The target is the transcriptional activator FeaR from Klebsiella pneumoniae.

Target sequence: MRPVLHQRDPAPSRREKQFQKIIALIDASIQSEHLRPEWLASETGMSVRSLYRLFADQGLVVAQYIKNRRLDLCAQALQNVHDDEKLAGIGYRWGFSDHSHFSTAFKQRFGVTPGEYRKRCR

Starting nanobody, numbered sequentially along the chain: EVQLVESGGGLVQPGGSLRLSCAASGFFFQFFDMSWVRQAPGKGLEWIGRIMTGGATAYNPSLQSLVTISRDNSKNTLYLQMNSLRAEDTATYYCARIKFGTDEFDYWGQGTTVTVSS

Modelled complex:
């Protein structure tokens, strides 16, 4: 009698597959200033409450996740020494609609303003 | 279910280099900022630095010339590279997950011990 061995990871659950599809949609839409939890829920055919629950099950907050993703992409752009784009332009490129909100959120996440960050990286 | 397991510690001579690893499991590693912290014998915790999901880093200013934090999201692994090690770098080194949306740590590894001995 041969023992039964499970040598590979189990297939992702339906909820895990749904979560990963939503992450992929966020990534594909990350530059759009209209990417918001309400839009995301609508595009994926679920309620906003279900969307929040899906992220909370992973220890995440969807609106903050989107903001953090955008800020990280802005920081990456600021590290590029060949990018002469103005600070406001970088925020707009990655989906911020308001330079003041971008700068405040950036400082909250990185501890310095976008201008200070770019200077430190060069 | 969340687990963080450090490795790569050991004995090293002054001036040497060492790379520590932290294997993460039980969560989607790529979505969390991560940190390294150390504790020298008889001393308190000392923050080393953090790495954000996008790869940006911030370091304790007193350590920034000696350490580099990196991550490999495809391997669920956090790294700490240490160079020019001194006796005062002898400590237990911990990796920690930063609680999403905060500056607090919600999960810690058991640590790996680095001894710098002349």

All structures and binding changes described here are computed predictions, not measurements.

What happens when G54R puts an arginine into the nanobody's CDR2 loop?

Result: The variant is predicted to bind worse than the starting design, which remains the running best. The backbone of Gly54 hydrogen-bonds to the target's Asp72. Arginine might seem a natural partner for that acid, but the variant has no reliable binding pose, perhaps because a side chain obstructs the backbone's close approach.

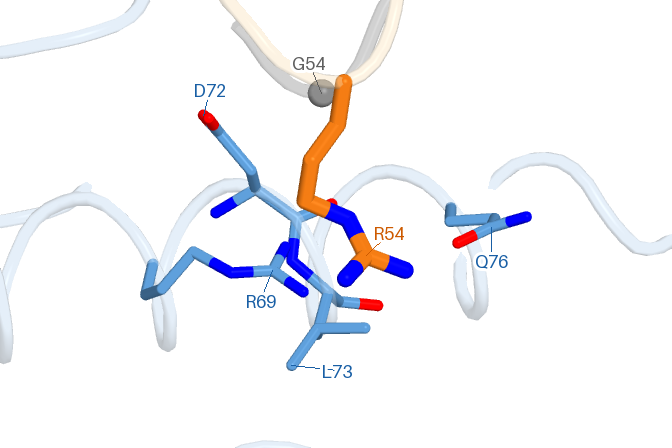
G54R laid onto the earlier design's pose, with the old residue in gray, the new one in orange, and target Arg69, Asp72, Leu73 and Gln76 in blue. Only one of the repeated predictions is pictured each time, with dashes for its possible hydrogen bonds; the text follows the consensus of the predictions, so the two can differ.

How does the nanobody fare with D33Y in CDR1 and G54I in CDR2?

Result: The pair is inferior by the score and is dropped. Asp33 forms a salt bridge with the target's Arg109, which neutral tyrosine cannot reproduce, while isoleucine adds a branched side chain near the target's Asp72. The model cannot place this variant with confidence, and either substitution could be responsible.

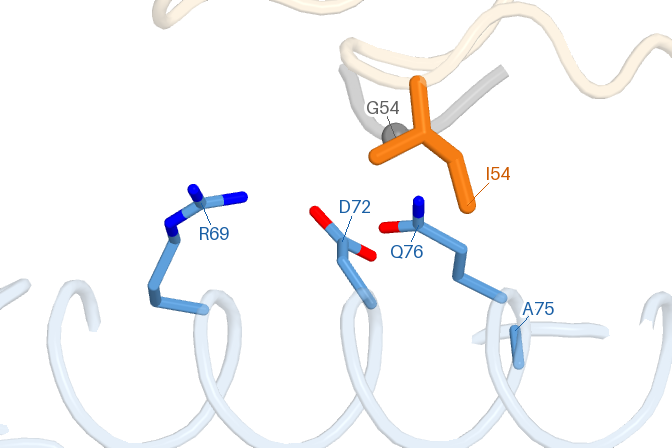
G54I shown with target Arg69, Asp72, Ala75 and Gln76.

What does G101S, which adds a small polar side chain to CDR3, do to the complex?

Result: It is predicted to stabilize the complex, and the variant becomes the running best. Gly101 has no consistent contact with the target, whereas Ser101 rests against the target's Gln64 and hydrogen-bonds to it. A hydroxyl pairs well with a glutamine amide, which probably explains the gain. The binder's Phe32 also picks up a contact with the target's Gly59.

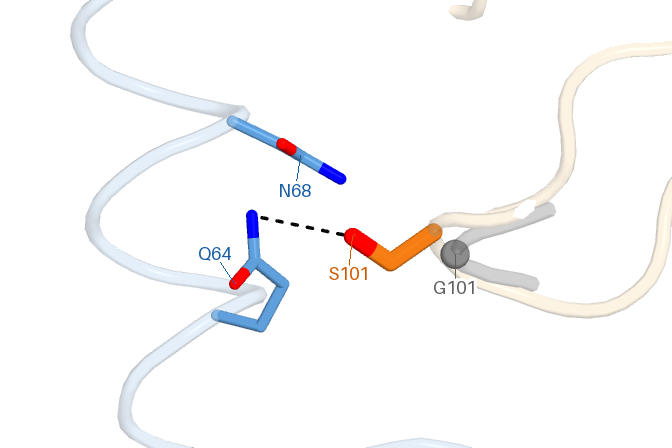
G101S shown with target Gln64 and Asn68.

What follows from adding a hydroxyl in CDR1 with F28Y while removing one in CDR2 with T53A?

Result: This variant is predicted to bind better, so both substitutions join Ser101 in the running best. Tyr28 lies against the target's Phe19 and Gln58, just as phenylalanine does. Thr53 hydrogen-bonds to the target's Asp72 and Arg109, while Ala53 only grazes them. These contacts do not explain the gain, and neither substitution can be credited alone.

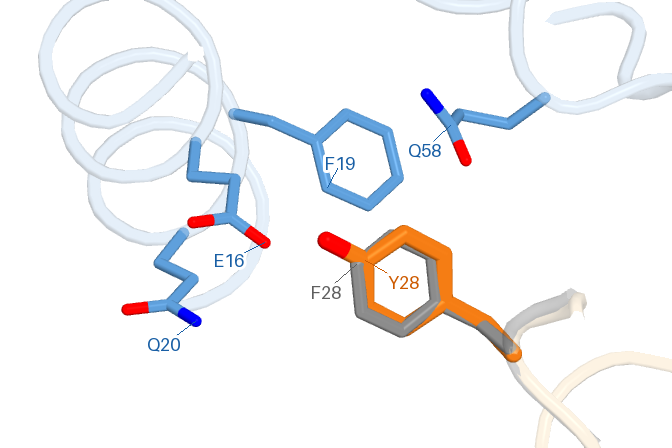
F28Y shown with target Glu16, Phe19, Gln20 and Gln58.

How does an amide compare with the hydroxyl in CDR3, as in S101N?

Result: S101N is predicted to weaken binding greatly, and serine stays. Asparagine still touches and hydrogen-bonds to the target's Gln64, but the binder's Phe32 loses its contact with the target's Gly59. The larger side chain may disturb the neighboring fit, though so modest a change hardly accounts for the size of the drop.

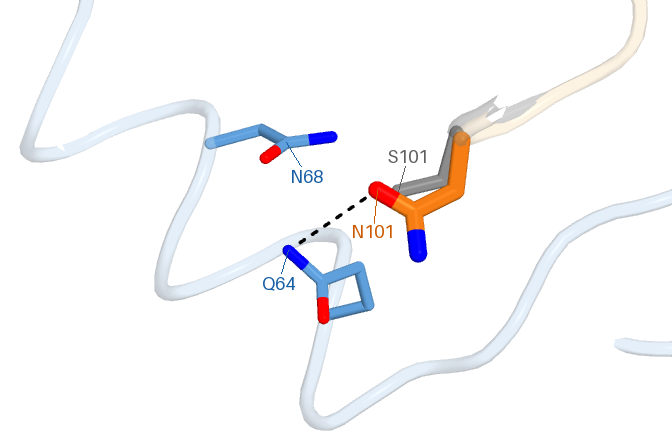
S101N shown with target Gln64 and Asn68.

What if F32Y adds a hydroxyl to another CDR1 ring?

Result: The variant is far inferior by the score and is set aside. Phe32 sits against Gly59 and Leu60 in a target loop. Tyr32 instead hydrogen-bonds to the backbone of the target's Gln58, and the nanobody shifts position. Satisfying the hydroxyl seems to cost more in nonpolar packing than the new bond returns.

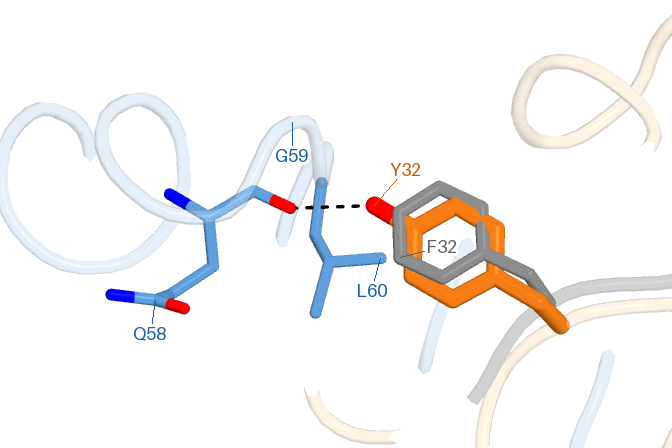
F32Y shown with target Gln58, Gly59 and Leu60.

How does CDR3 respond to the long, positively charged side chain of S101R?

Result: The nanobody is predicted to bind much worse, leaving the running best unchanged. Serine's compact hydrogen bond to the target's Gln64 gives way to a complex too uncertain to interpret. Arginine is plausibly too large for this spot, although its charge could also matter.

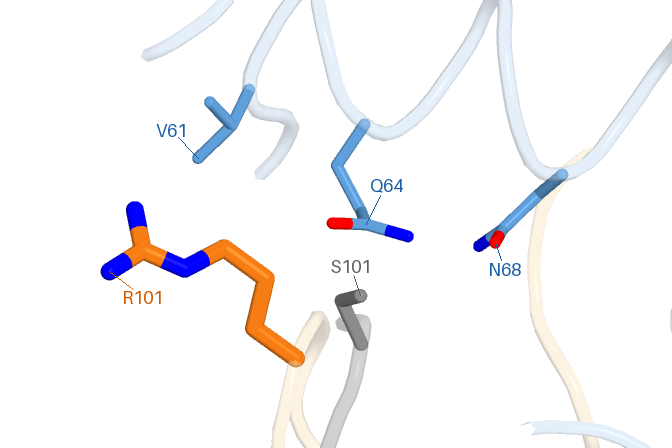
S101R shown with target Val61, Gln64 and Asn68.

What comes of changing two rings together, with F32H in CDR1 and F100Y in CDR3?

Result: Predicted binding is about the same, so the running best keeps both phenylalanines. Tyr100 preserves the packing of Phe100 against the target's Leu60, Val61, Gln64 and Tyr65. His32 holds on to the target's Leu60 but no longer reaches Gly59. Flat rings of similar size appear tolerable here, though a gain from one substitution could mask a loss from the other.

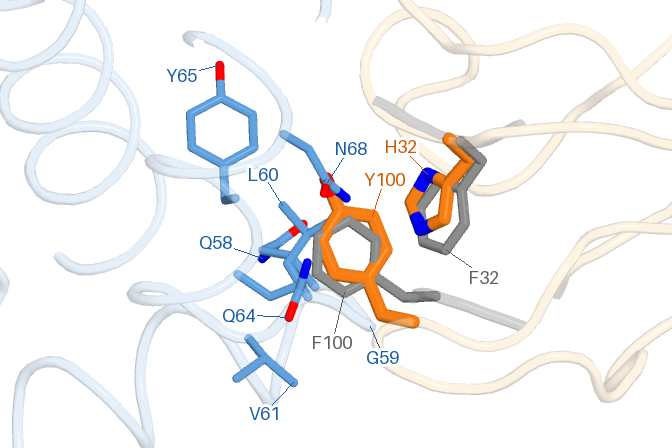
F32H and F100Y shown with target Gln58, Gly59, Leu60, Val61, Gln64, Tyr65 and Asn68.

What is the effect of F32Q combined with S101G, which returns that CDR3 position to glycine?

Result: Together they are predicted to destabilize the complex severely, and neither is kept. The variant lacks both the ring that covers the target's Gly59 and Leu60 and the hydroxyl that bonds to its Gln64, and no dependable pose emerges. Glycine has already scored below serine at position 101, so glutamine's share of the loss is unclear.

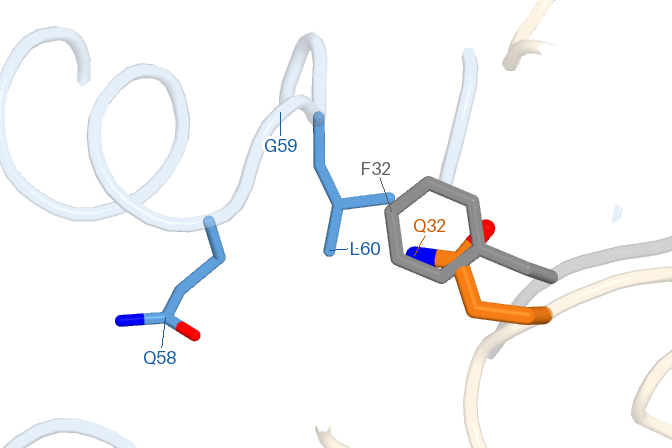
F32Q shown with target Gln58, Gly59 and Leu60.

What happens when M52D brings a negative charge into CDR2?

Result: M52D is predicted to weaken binding sharply, and the running best stands. Met52 nestles against the target's Arg109 and Phe110. Aspartate could in principle pair with the arginine, yet the model finds no convincing arrangement for the variant. A short, strongly hydrated acid is probably a poor cover for the phenylalanine ring and the arginine's hydrocarbon stem.

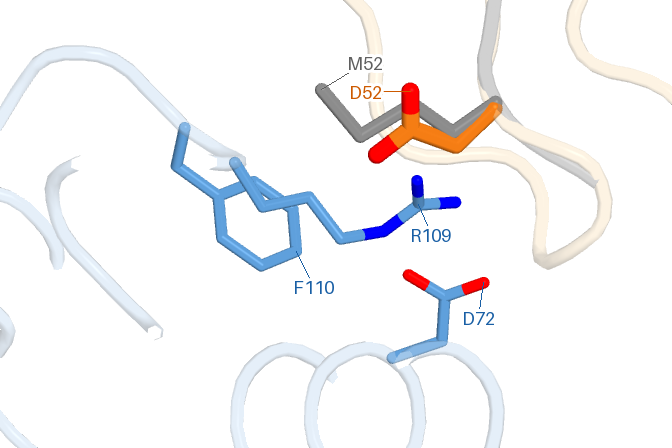
M52D laid onto the earlier design's pose, with target Asp72, Arg109 and Phe110.

How do flexible methionines compare with two CDR1 rings, in F31M and F32M?

Result: This variant is predicted to bind worse and is not carried forward. Met31 reaches the same target residues as Phe31, namely Phe19, Ile23, Leu60 and Tyr65. Met32, however, loses the target's Gly59 and only brushes Leu60, while the binder's Asp33 comes close to the target's Asp72, another negative charge. Thinner packing and repulsion may both contribute, but the two substitutions cannot be judged separately.

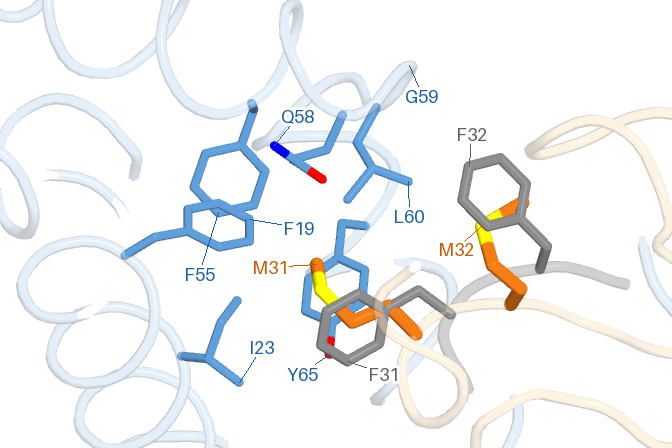
F31M and F32M shown with target Phe19, Ile23, Phe55, Gln58, Gly59, Leu60 and Tyr65.

What does a lysine do in CDR3, introduced by S101K?

Result: By the score it is far inferior to serine, which is retained. Lys101 lies along the target's Val61 and Gln64, but the hydrogen bond to Gln64 disappears and the nanobody settles differently. Taken with asparagine and arginine, this suggests that the position has room for only a small side chain.

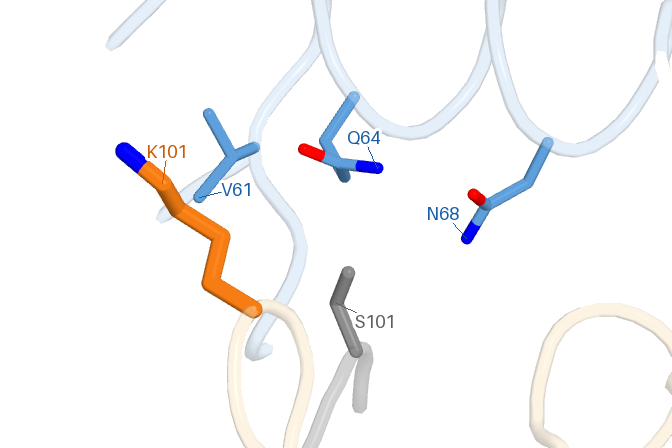
S101K shown with target Val61, Gln64 and Asn68.

What if F32L keeps this CDR1 position hydrophobic but makes it aliphatic?

Result: F32L is predicted to destabilize the complex substantially and is dropped. Leu32 touches the target's Leu60 but not Gly59, and the changes spread. The binder's Phe31 trades the target's Leu60 and Tyr65 for Gln20, and its Gly54 loses the backbone bond to the target's Asp72. The binder's Tyr28 gains a contact with the target's Glu16 and a backbone hydrogen bond to Gln58, apparently too little to compensate. The ring at position 32 may help seat the wider interface.

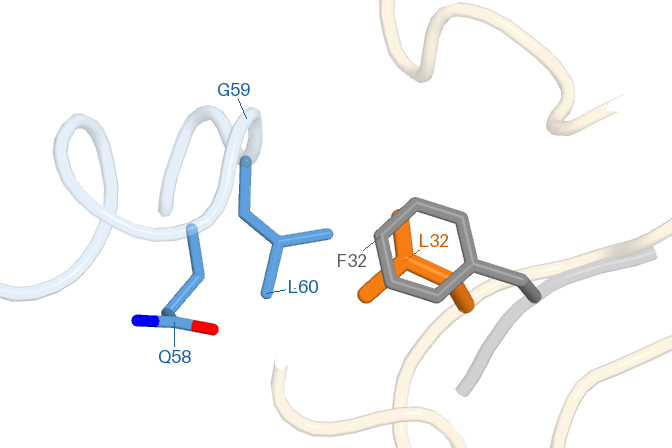
F32L shown with target Gln58, Gly59 and Leu60.

How does the design fare when Y28A trims a CDR1 side chain to a methyl group?

Result: It is predicted to bind far worse, so tyrosine stays. Tyr28 leans on the target's Phe19 and Gln58, whereas Ala28 falls short of Phe19 and scarcely meets Gln58. Phenylalanine and tyrosine both make these contacts, which points to the ring as the useful feature.

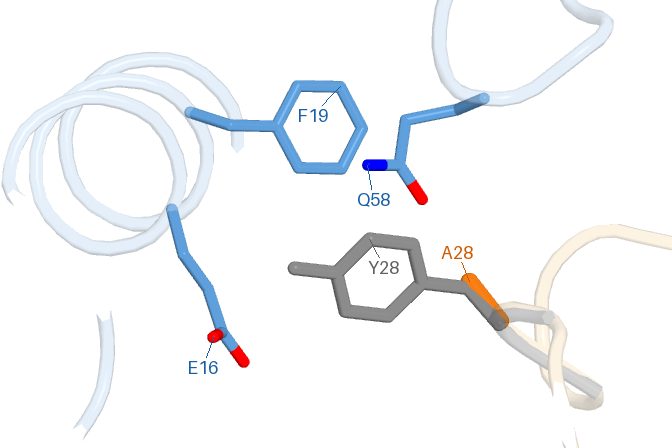
Y28A shown with target Glu16, Phe19 and Gln58.

What follows when F32R places a positive charge in CDR1?

Result: Binding is predicted to weaken greatly, and Phe32 remains in the running best. With arginine replacing the ring that rests on the target's Gly59 and Leu60, the nanobody has no well-defined placement. A flexible, charged side chain is likely a poor match for that largely nonpolar patch.

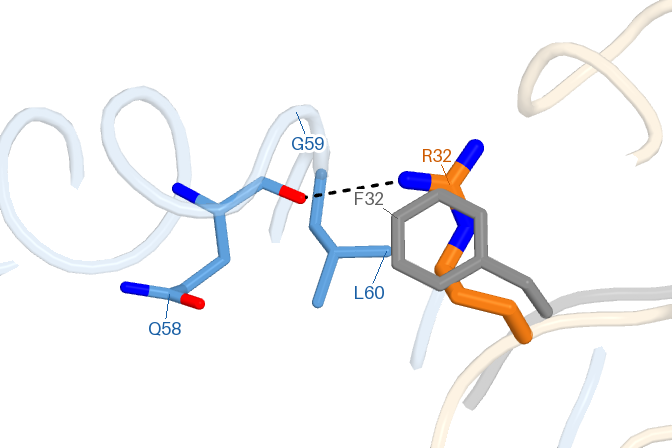
F32R shown with target Gln58, Gly59 and Leu60.

What is the effect of adding a single methyl group to CDR2 with G54A?

Result: The variant is far inferior by the score, and glycine is kept. Gly54 offers its backbone to the target's Asp72, while Ala54 yields no trustworthy pose, as with the arginine and isoleucine variants. Either there is no room for a side chain or the loop needs a backbone conformation that glycine adopts most easily, though both explanations are inferences.

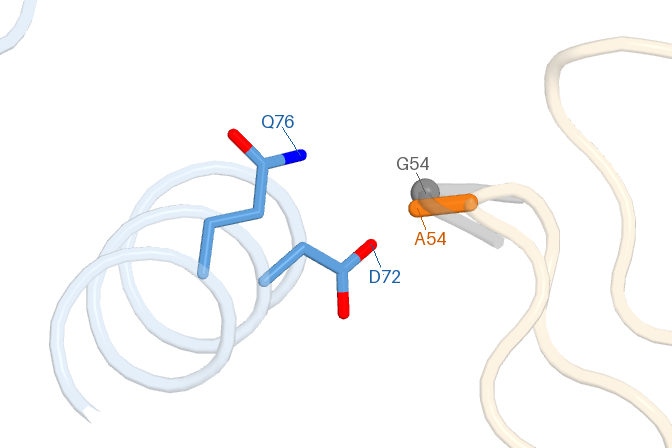
G54A shown with target Asp72 and Gln76.

How does an aromatic ring compare with methionine in CDR2, as in M52F?

Result: M52F is predicted to strengthen binding greatly, and the variant becomes the running best. Phe52 has the same target partners as Met52, Arg109 and Phe110, so the difference presumably lies in the quality of the fit. A rigid ring can pack against another aromatic residue and offer its face to arginine's positive group.

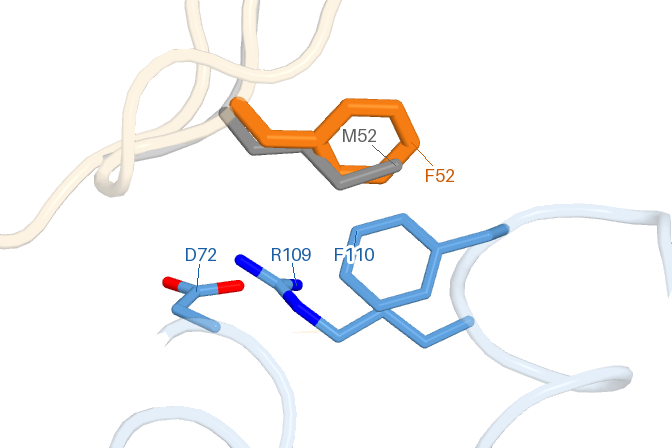
M52F shown with target Asp72, Arg109 and Phe110.

The best design overall carries F28Y, M52F, T53A and G101S. It is predicted to bind far better than the starting nanobody, and its interface is modelled with confidence.

Final sequence: EVQLVESGGGLVQPGGSLRLSCAASGFYFQFFDMSWVRQAPGKGLEWIGRIFAGGATAYNPSLQSLVTISRDNSKNTLYLQMNSLRAEDTATYYCARIKFSTDEFDYWGQGTTVTVSS

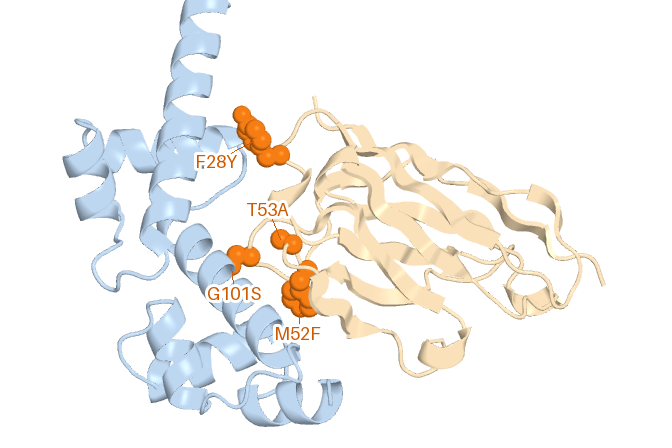
The whole final complex, with the target in pale blue, the binder in pale orange, and side chains that differ from the start as orange spheres.

Against FeaR, the predictions favor aromatic side chains at the main packing positions. In CDR1, Tyr28 meets the target's Phe19 and Gln58 and, in the final model, hydrogen-bonds to Gln20. Phe31 covers the target's Phe19, Ile23, Leu60 and Tyr65, while Phe32 lies on the target's Gly59 and Leu60. From CDR3, Phe100 spans the target's Leu60, Val61, Gln64 and Tyr65, and from CDR2, Phe52 engages its Arg109 and Phe110.

Beside these rings, the predictions favor small residues: Gly54, whose backbone bonds to the target's Asp72 and Gln76, and Ser101, which bonds to the target's Gln64. The binder's Asp33 keeps its salt bridge to the target's Arg109, and its Ala56 touches the target's Phe110 and Tyr117, though neither is tested alone. The binder's Arg50 sits near the like-charged Arg109, with an untested effect.

The changes to avoid, according to the predictions, are adding a side chain at position 54, putting anything much larger than serine at 101, placing an acid at 52 and removing the ring at 28. Position 32 is especially selective: tyrosine, leucine and arginine each score far below phenylalanine, and only histidine, tried alongside F100Y, holds level.